Engineer: Which surface of the target does this nanobody cover?

Analyst: The target is TFB5, a subunit of the general transcription and DNA repair factor IIH, from Pezizomycotina. The binder covers an exposed strand, the acidic loops nearby and an adjoining helical face. All structures and effects on binding here come from computation, not experiment.

Engineer: The target sequence is: MPRAVKEIHQSTGVLIECDPSIKAIILKIDKDSGHGYIVEDLDDETLVVKEPKLAELKLRLEKILERTQMLEKDEESDPENPG

The starting nanobody, numbered sequentially rather than by an antibody scheme, is: QVQLVESGGGLVQAGDSLRLSCAASGRTSSVHSAAWFRQAPGKEREFVAAILLRSGRAYYADSVRGRFTISKDNAKNTVNLRMNSLKSEDTAIYYCAAGLVFVYAADPAGIGMDYWGQGTQVTVSS

Computed backbone of the complex, before any changes:
């Protein structure tokens, strides 16, 4: 079925490559949204995502990554200067 | 906010080698992929090479496969492009780009890239 799968990818989604850690986050975003982003899960570093959703997905992903890094810094920080 | 600064461009002879570097600064949590694109005068910008920054997996355009090598240096927050066996057809402005993902398409737009450098000129004379 490679022709039918290729036609579906070309018409409904874009092929993305990403580190497995990024893919894991994307899978969680997709699951939490009721599968609103992913068309096909191909391998550890490869996904097909709905083209209109790509920009929104990247924004959500960026926010999650920033929040994770900020939580590690906040645990060690001392905010005595409200400024 | 990620800033990308390319370096290493210049004028070389056909057959020479050249190494481009791309330094990233700012909120690098937004950077998990990096790529090089190039644009020759009168042509559309085209994909050259990309790398996933955690795994190190690399991707190349057919026109440079076997001659160019993309690599990363996580300690310096840099990505490098080693260009061997340069041809006059490699003359272009080379752009570093970065983002969370790499969109694997032959299209020249760089649709998956969120940040772009200003470019560095590579000129290959015969």
């Amino acid at each position: 079925m490679p022709r039918a799968v290729k036609e579906i990818h070309q018409s409904t989604g874009v092929l993305i490559e990403c580190d497995p850690s990024i893919k894991a986050i994307i899978l969680k975003i997709d699951k939490d949204s009721g599968h609103g982003y992913i068309v096909e899960d191909l391998d550890d570093e490869t996904l097909v995502v709905k083209e209109p959703k790509l920009a929104e997905l990247k924004l959500r992903l960026e926010k999650i990554l920033e929040r994770t890094q900020m939580l590690e810094k906040d645990e060690e920080s001392d905010p005595e200067n409200p400024g | 906010q990620v800033q990308l600064v390319e370096s290493g461009g210049g004028l070389v002879q056909a057959g020479d080698s050249l190494r481009l570097s791309c330094a990233a600064s700012g909120r690098t949590s937004s950077v998990h992929s990096a790529a090089w694109f190039r644009q020759a005068p009168g042509k559309e910008r085209e994909f050259v090479a990309a790398i996933l920054l955690r795994s190190g997996r690399a991707y190349y355009a057919d026109s440079v496969r076997g001659r160019f090598t993309i690599s990363k240096d996580n300690a310096k927050n840099t990505v490098n492009l080693r260009m061997n066996s340069l041809k006059s057809e490699d003359t272009a402005i080379y752009y570093c780009a970065a983002g969370l993902v790499f969109v694997y398409a032959a299209d020249p737009a760089g649709i998956g890239m969120d940040y772009w450098g200003q470019g560095t000129q590579v000129t290959v004379s015969s």

With that as the baseline, what happens with Ser55Asn in CDR2 and Leu100Glu in CDR3?

Analyst: The variant is expected to be a weaker binder, and it has no reliable pose. In the baseline, Ser55 hydrogen-bonds to target Asp19 and Glu45, while Leu100 rests against target Lys58, Leu61, Glu62 and Leu65. A carboxylate probably suits that partly greasy helix poorly, though either mutation could be responsible.

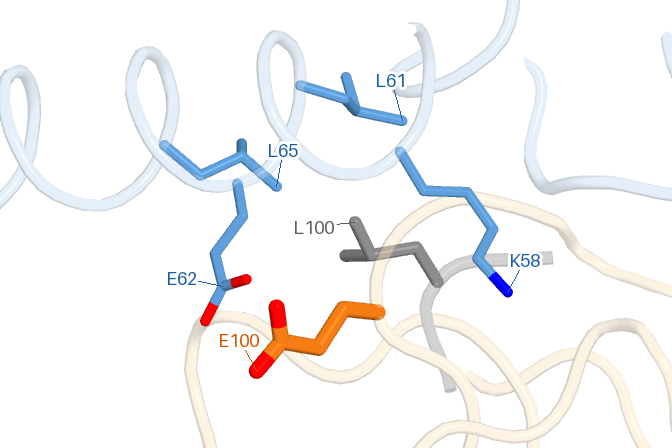
Leu100Glu overlaid on the baseline pose, with the old side chain gray, the new one orange, and target Lys58, Leu61, Glu62 and Leu65 blue. Throughout, dashed lines are the polar contacts of just the one model drawn; only those that persist from model to model count as bonds in the text.

Engineer: What about Tyr104Leu in CDR3?

Analyst: This is expected to be a stronger binder and becomes the baseline. Both residues touch target Leu15 and form a backbone hydrogen bond with it. The contacts don't explain the gain, but the aromatic ring appears unnecessary.

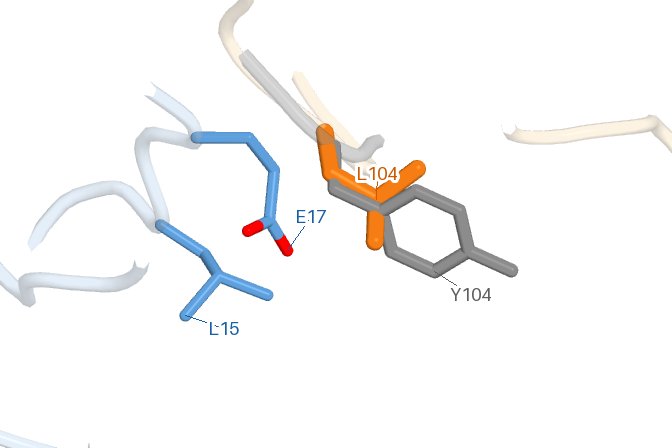
Tyr104Leu beside target Leu15 and Glu17.

Engineer: And Leu52Thr in CDR2 with Asp114Lys in CDR3?

Analyst: A weaker binder is expected, with no dependable pose. Leu52 lies against target Glu17, Cys18 and Glu45, and Asp114 forms a salt bridge with target Lys58. Threonine offers less surface and lysine could repel Lys58, but their effects can't be separated.

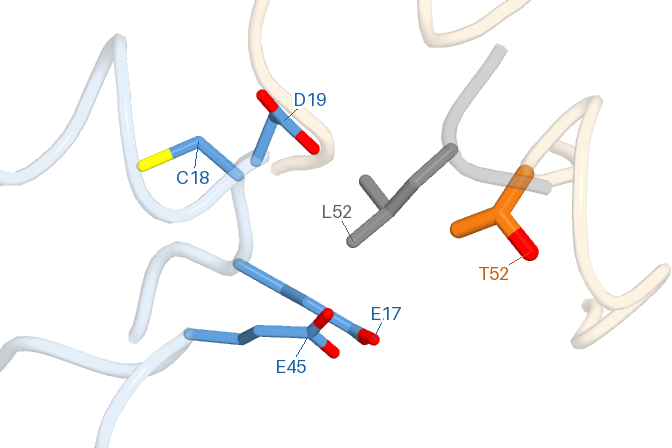
Leu52Thr with target Glu17, Cys18, Asp19 and Glu45.

Engineer: How does Val101Asn in CDR3 fare?

Analyst: It is expected to be a much weaker binder, and its placement is uncertain. Val101 nestles against target Ile16 and Cys18. Asparagine is similar in size but polar, so the likely cost is burying an amide without hydrogen-bond partners.

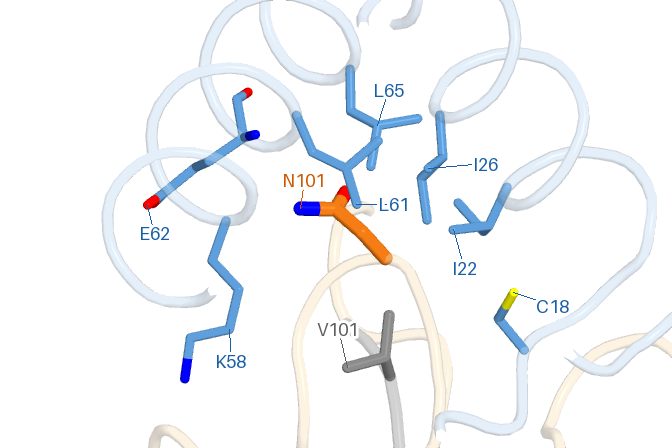
Val101Asn overlaid on the baseline pose, near target Cys18, Ile22, Ile26 and Leu61.

Engineer: What do His32Phe in CDR1 and Phe102Leu in CDR3 do together?

Analyst: They give what is expected to be a stronger binder, and both carry forward. His32 touches target Ile22, and Phe32 also reaches target Leu65, plausibly improving nonpolar packing. Leu102 keeps the backbone bond to target Glu17 without the ring's contact, while Leu104 loses its hold on target Leu15. Neither mutation can take sole credit.

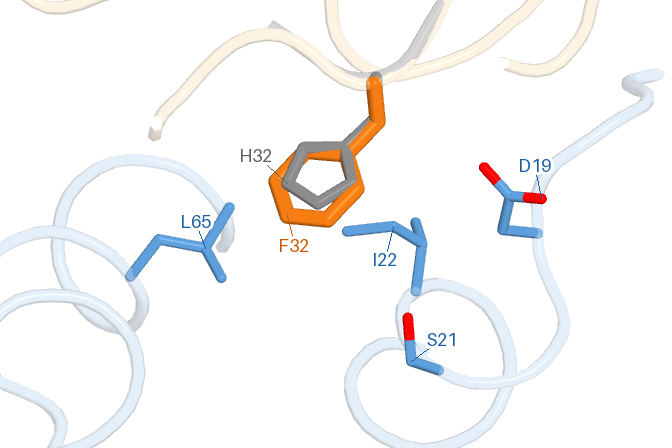
His32Phe among target Asp19, Ser21, Ile22 and Leu65.

Engineer: Suppose Leu52Tyr comes with Asp107Trp and Ile111Asp in CDR3?

Analyst: That variant is expected to be a far weaker binder, and no trustworthy pose emerges. In the baseline, Leu52 meets target Cys18 and Glu45, Asp107 grazes target Arg3, and Ile111 has no steady partner. Added bulk or the new charge might disturb the loops, but the cause is unresolved.

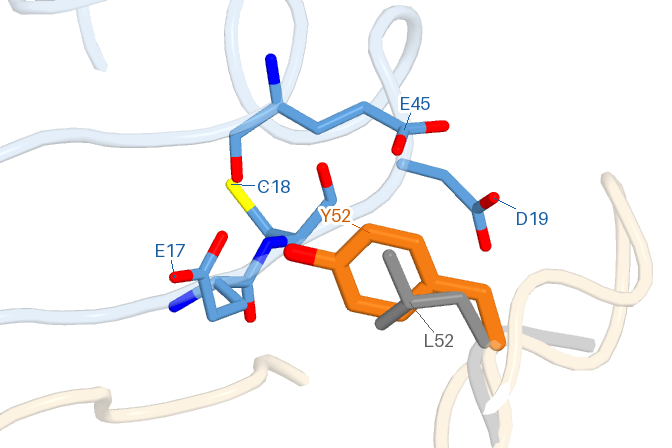
Leu52Tyr overlaid on the baseline pose, by target Glu17, Cys18, Asp19 and Glu45.

Engineer: What about Leu102Ser, Asp107Ser and Pro108Gly, all in CDR3?

Analyst: A much weaker binder is expected, without a settled pose. Of the original residues, only Leu102 has a firm contact, its backbone bond to target Glu17. Serine and glycine may leave the loop too flexible to pair with that strand.

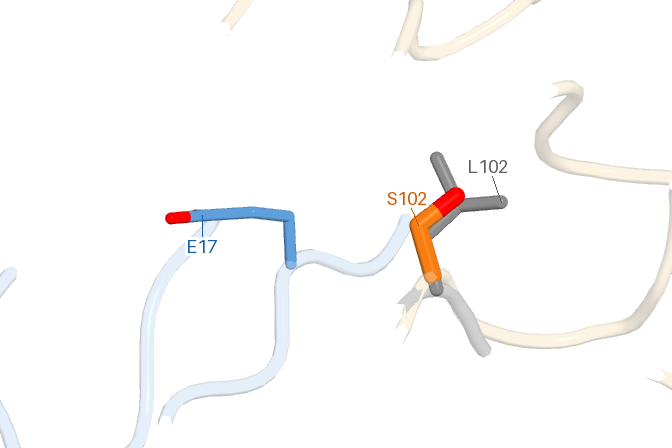
Leu102Ser next to target Glu17.

Engineer: And Leu52Thr paired with Asp107Asn?

Analyst: The pair is expected to make a far weaker binder. Thr52 gives up target Cys18 and Glu45 and only brushes Glu17, while Asn107 loses the faint contact with target Arg3. The pose shifts, and binder Arg54 and Ser55 lose hydrogen bonds to the acidic loops. That may outweigh a new salt bridge from Arg57 to target Glu17 and Leu104's return to target Leu15.

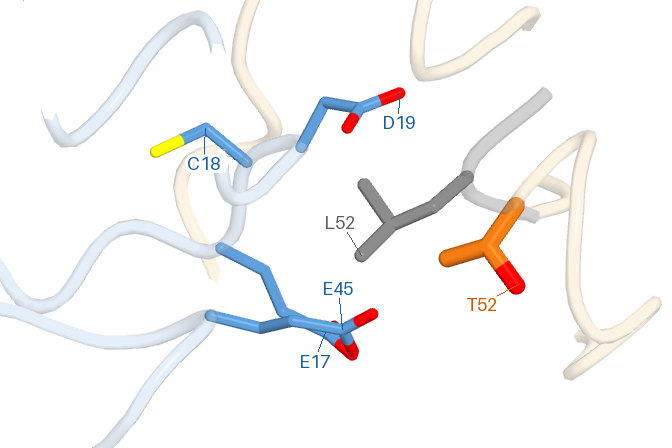
Leu52Thr near target Glu17, Cys18, Asp19 and Glu45.

Engineer: How about Arg57Asn in CDR2 with Leu102Val?

Analyst: This one is expected to be a weaker binder. The salt bridge from Arg57 to target Glu45 gives way to a neutral hydrogen bond, while Val102 keeps the backbone bond to target Glu17. Losing a positive charge beside an acidic patch could matter, as could the shorter side chain at 102.

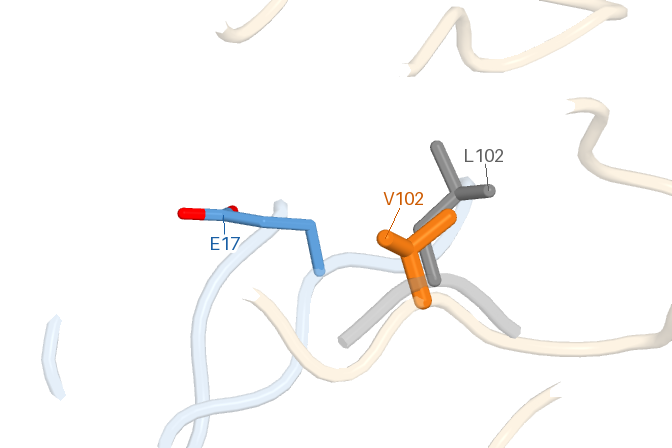
Leu102Val beside target Glu17.

Engineer: What follows from Leu102Ala and Asp114Gly?

Analyst: The result is expected to be a much weaker binder. Ala102 retains the backbone bond to target Glu17, but Gly114 has no side chain to pair with target Lys58. Binder Phe32 also leaves target Leu65, and CDR2 loses backbone bonds to target Asp19. Keeping the strand pairing is apparently not enough.

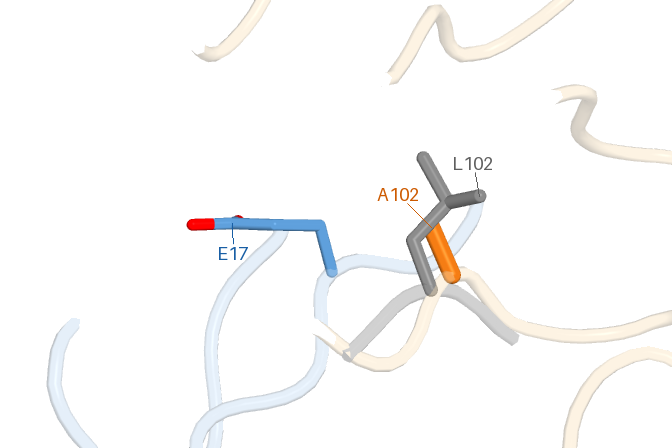
Leu102Ala beside target Glu17.

Engineer: And Val101Ile with Asp114Ser?

Analyst: The variant is expected to be a stronger binder, so it becomes the baseline. Val101 touches only target Cys18 at this stage, whereas Ile101 also reaches Ile16, perhaps filling the nonpolar site better. Ser114 trades the salt bridge with target Lys58 for a hydrogen bond to target Glu62, so that bridge is dispensable here. Binder Val103 and Ile111 settle against target Leu54, although Ser55 lets go of target Asp19. The credit belongs to the pair.

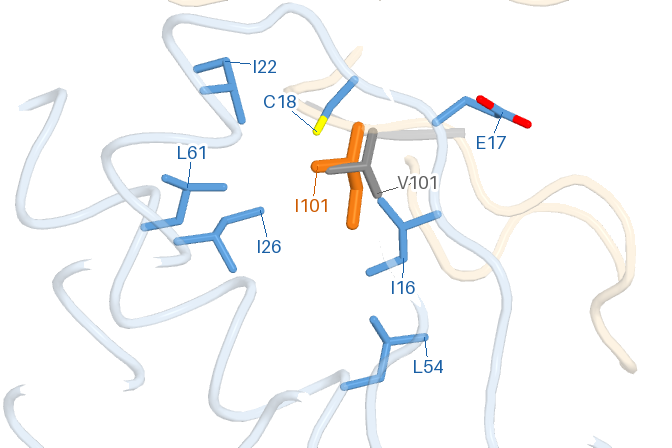
Val101Ile surrounded by target Ile16, Cys18, Ile22, Ile26, Leu54 and Leu61.

Engineer: What about Leu52His with Gly112Pro in CDR3?

Analyst: A far weaker binder is expected, and the pose is unresolved. In the baseline, Leu52 touches target Cys18 and Gly112 skims target Lys58. Proline may restrict a bend the loop needs, or histidine may fit poorly.

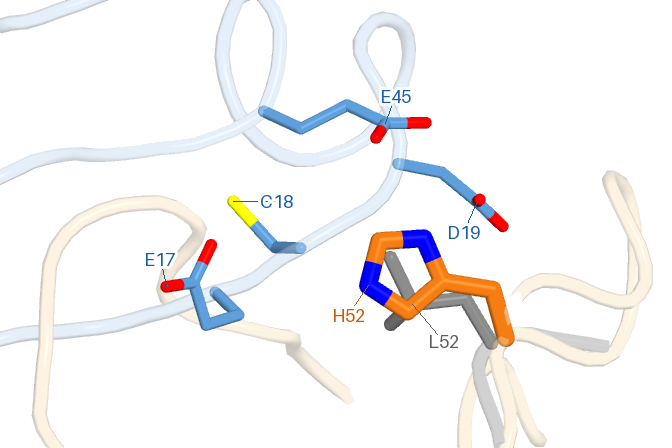
Leu52His overlaid on the baseline pose, near target Glu17, Cys18, Asp19 and Glu45.

Engineer: Does Ile111Leu change anything?

Analyst: It is expected to be a weaker binder. Both residues contact target Leu54 and form a backbone hydrogen bond to target Lys58, and the variant even gains contacts along the strand. The contacts leave the loss unexplained, though isoleucine's branching may suit the loop better.

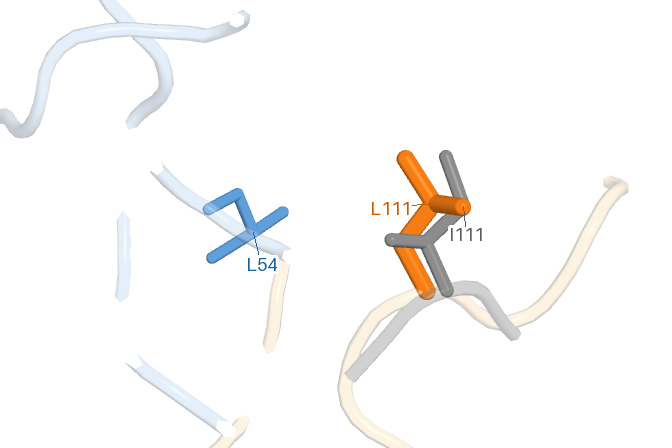
Ile111Leu against target Leu54.

Engineer: And Leu52Arg alone?

Analyst: It is expected to be about as strong a binder, so the baseline stays. Arg52 exchanges leucine's contact with target Cys18 for salt bridges to Glu17 and Glu45. Meanwhile Ser55 loses its bond to target Glu45, and Phe32 moves from target Ile22 to Glu17 and Cys18. Gains and losses seem to cancel.

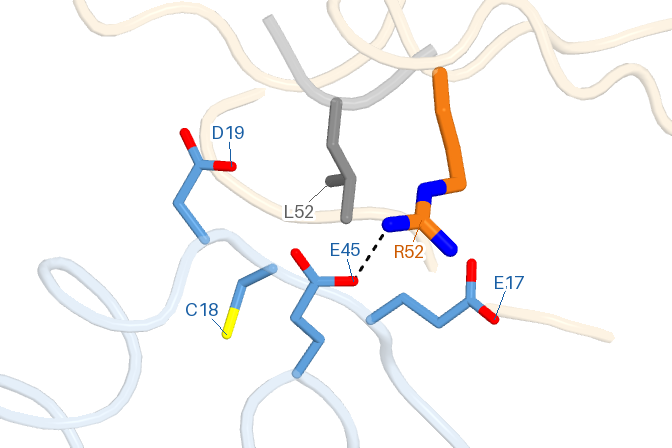
Leu52Arg with target Glu17, Cys18, Asp19 and Glu45.

Engineer: What if Leu52Arg comes with Ser30Asn in CDR1 and Pro108Lys?

Analyst: That combination is expected to be a stronger binder, and all three join the baseline. In a shifted pose, Arg52 again bridges target Glu17 and Glu45, and Arg54 gains a salt bridge to target Asp19. Lys108 lies against target Val14 and Glu51, where proline had no steady contact. Asn30, like serine, makes only glancing contact. Since Leu52Arg alone is neutral, the gain probably needs at least one companion, with Lys108 the likelier candidate.

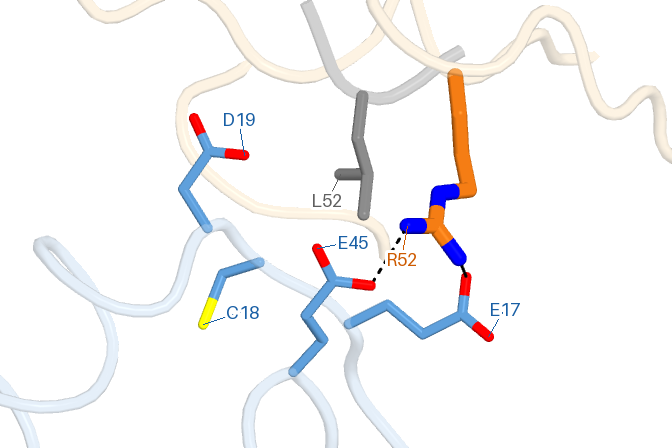
Leu52Arg facing target Glu17, Cys18, Asp19 and Glu45.

Engineer: How does Leu102Ile compare?

Analyst: An equally strong binder is expected, more or less, and Leu102 stays. The backbone bond to target Glu17 persists, although the pose shifts and Phe32 returns to target Ile22. Either side chain seems able to support the strand pairing.

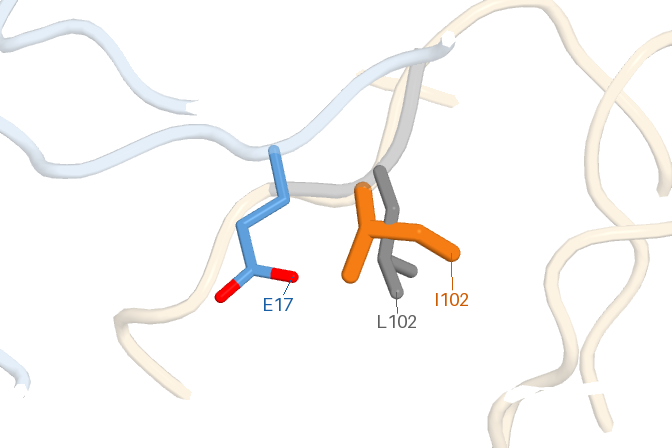
Leu102Ile next to target Glu17.

Engineer: What about Gly26Phe and Phe32Leu in CDR1?

Analyst: Together they are expected to give a weaker binder. Position 26 has no steady target contact either way. Phe32 covers target Glu17, Cys18 and Asp19, whereas Leu32 touches Asp19 and Ile22 in a shifted pose. Losing the broad ring may hurt despite new CDR2 salt bridges, but replacing glycine could also strain the loop.

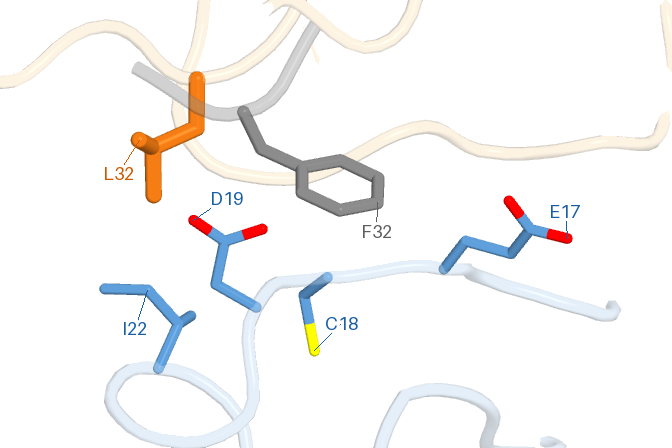
Phe32Leu with target Glu17, Cys18, Asp19 and Ile22.

Engineer: And Arg52Lys?

Analyst: It is expected to be a comparable binder, so Arg52 remains. Lys52 keeps the salt bridge to target Glu17 but not the one to Glu45, suggesting that the second bridge adds little.

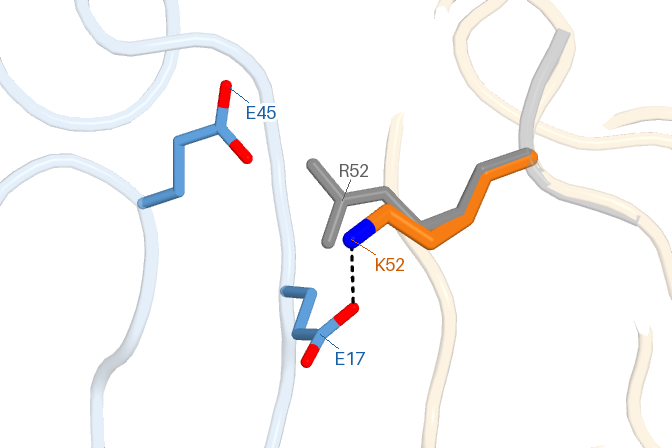
Arg52Lys with target Glu17 and Glu45.

Engineer: Which design comes out best overall?

Analyst: The one carrying Ser30Asn, His32Phe, Leu52Arg, Val101Ile, Phe102Leu, Tyr104Leu, Pro108Lys and Asp114Ser. It is expected to be a much stronger binder than the start, and its interface is predicted with confidence.

Its sequence is: QVQLVESGGGLVQAGDSLRLSCAASGRTSNVFSAAWFRQAPGKEREFVAAIRLRSGRAYYADSVRGRFTISKDNAKNTVNLRMNSLKSEDTAIYYCAAGLILVLAADKAGIGMSYWGQGTQVTVSS

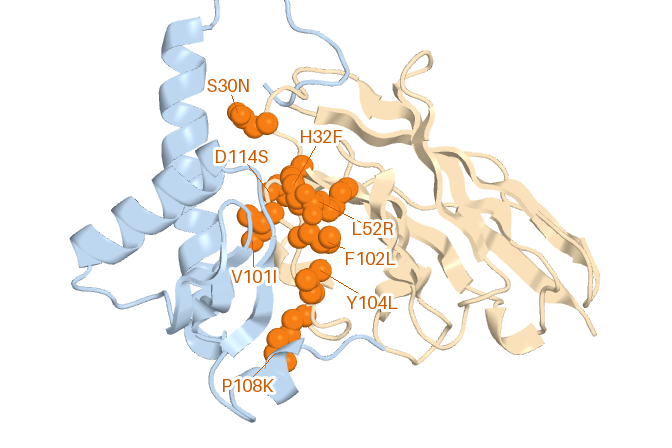
The whole final complex, with the target pale blue, the binder pale orange and the side chains that differ from the start as orange spheres.

Engineer: So what does this target want from a binder?

Analyst: The predictions favor a CDR3 that pairs its backbone with target Leu15 and Glu17, using leucine at 104 and leucine or isoleucine at 102. Around that pairing they favor nonpolar side chains: Leu100 against target Leu61 and Leu65, Ile101 against target Cys18, and Val103 and Ile111 against target Leu54.

At the acidic patch of target Glu17, Asp19 and Glu45, the favored design has Phe32, Arg54 and a long positive residue at 52, although that charge alone brings no predicted gain. Lys108 near target Glu51 and Ser114 bonding to target Glu62 belong to favored combinations.

The predictions argue most directly against polar asparagine at 101 and leucine at 111. With less certainty, because these mutations come in groups, they disfavor a negative charge at 100, small residues at 102, threonine, tyrosine or histidine at 52, proline at 112, and lysine or glycine at 114.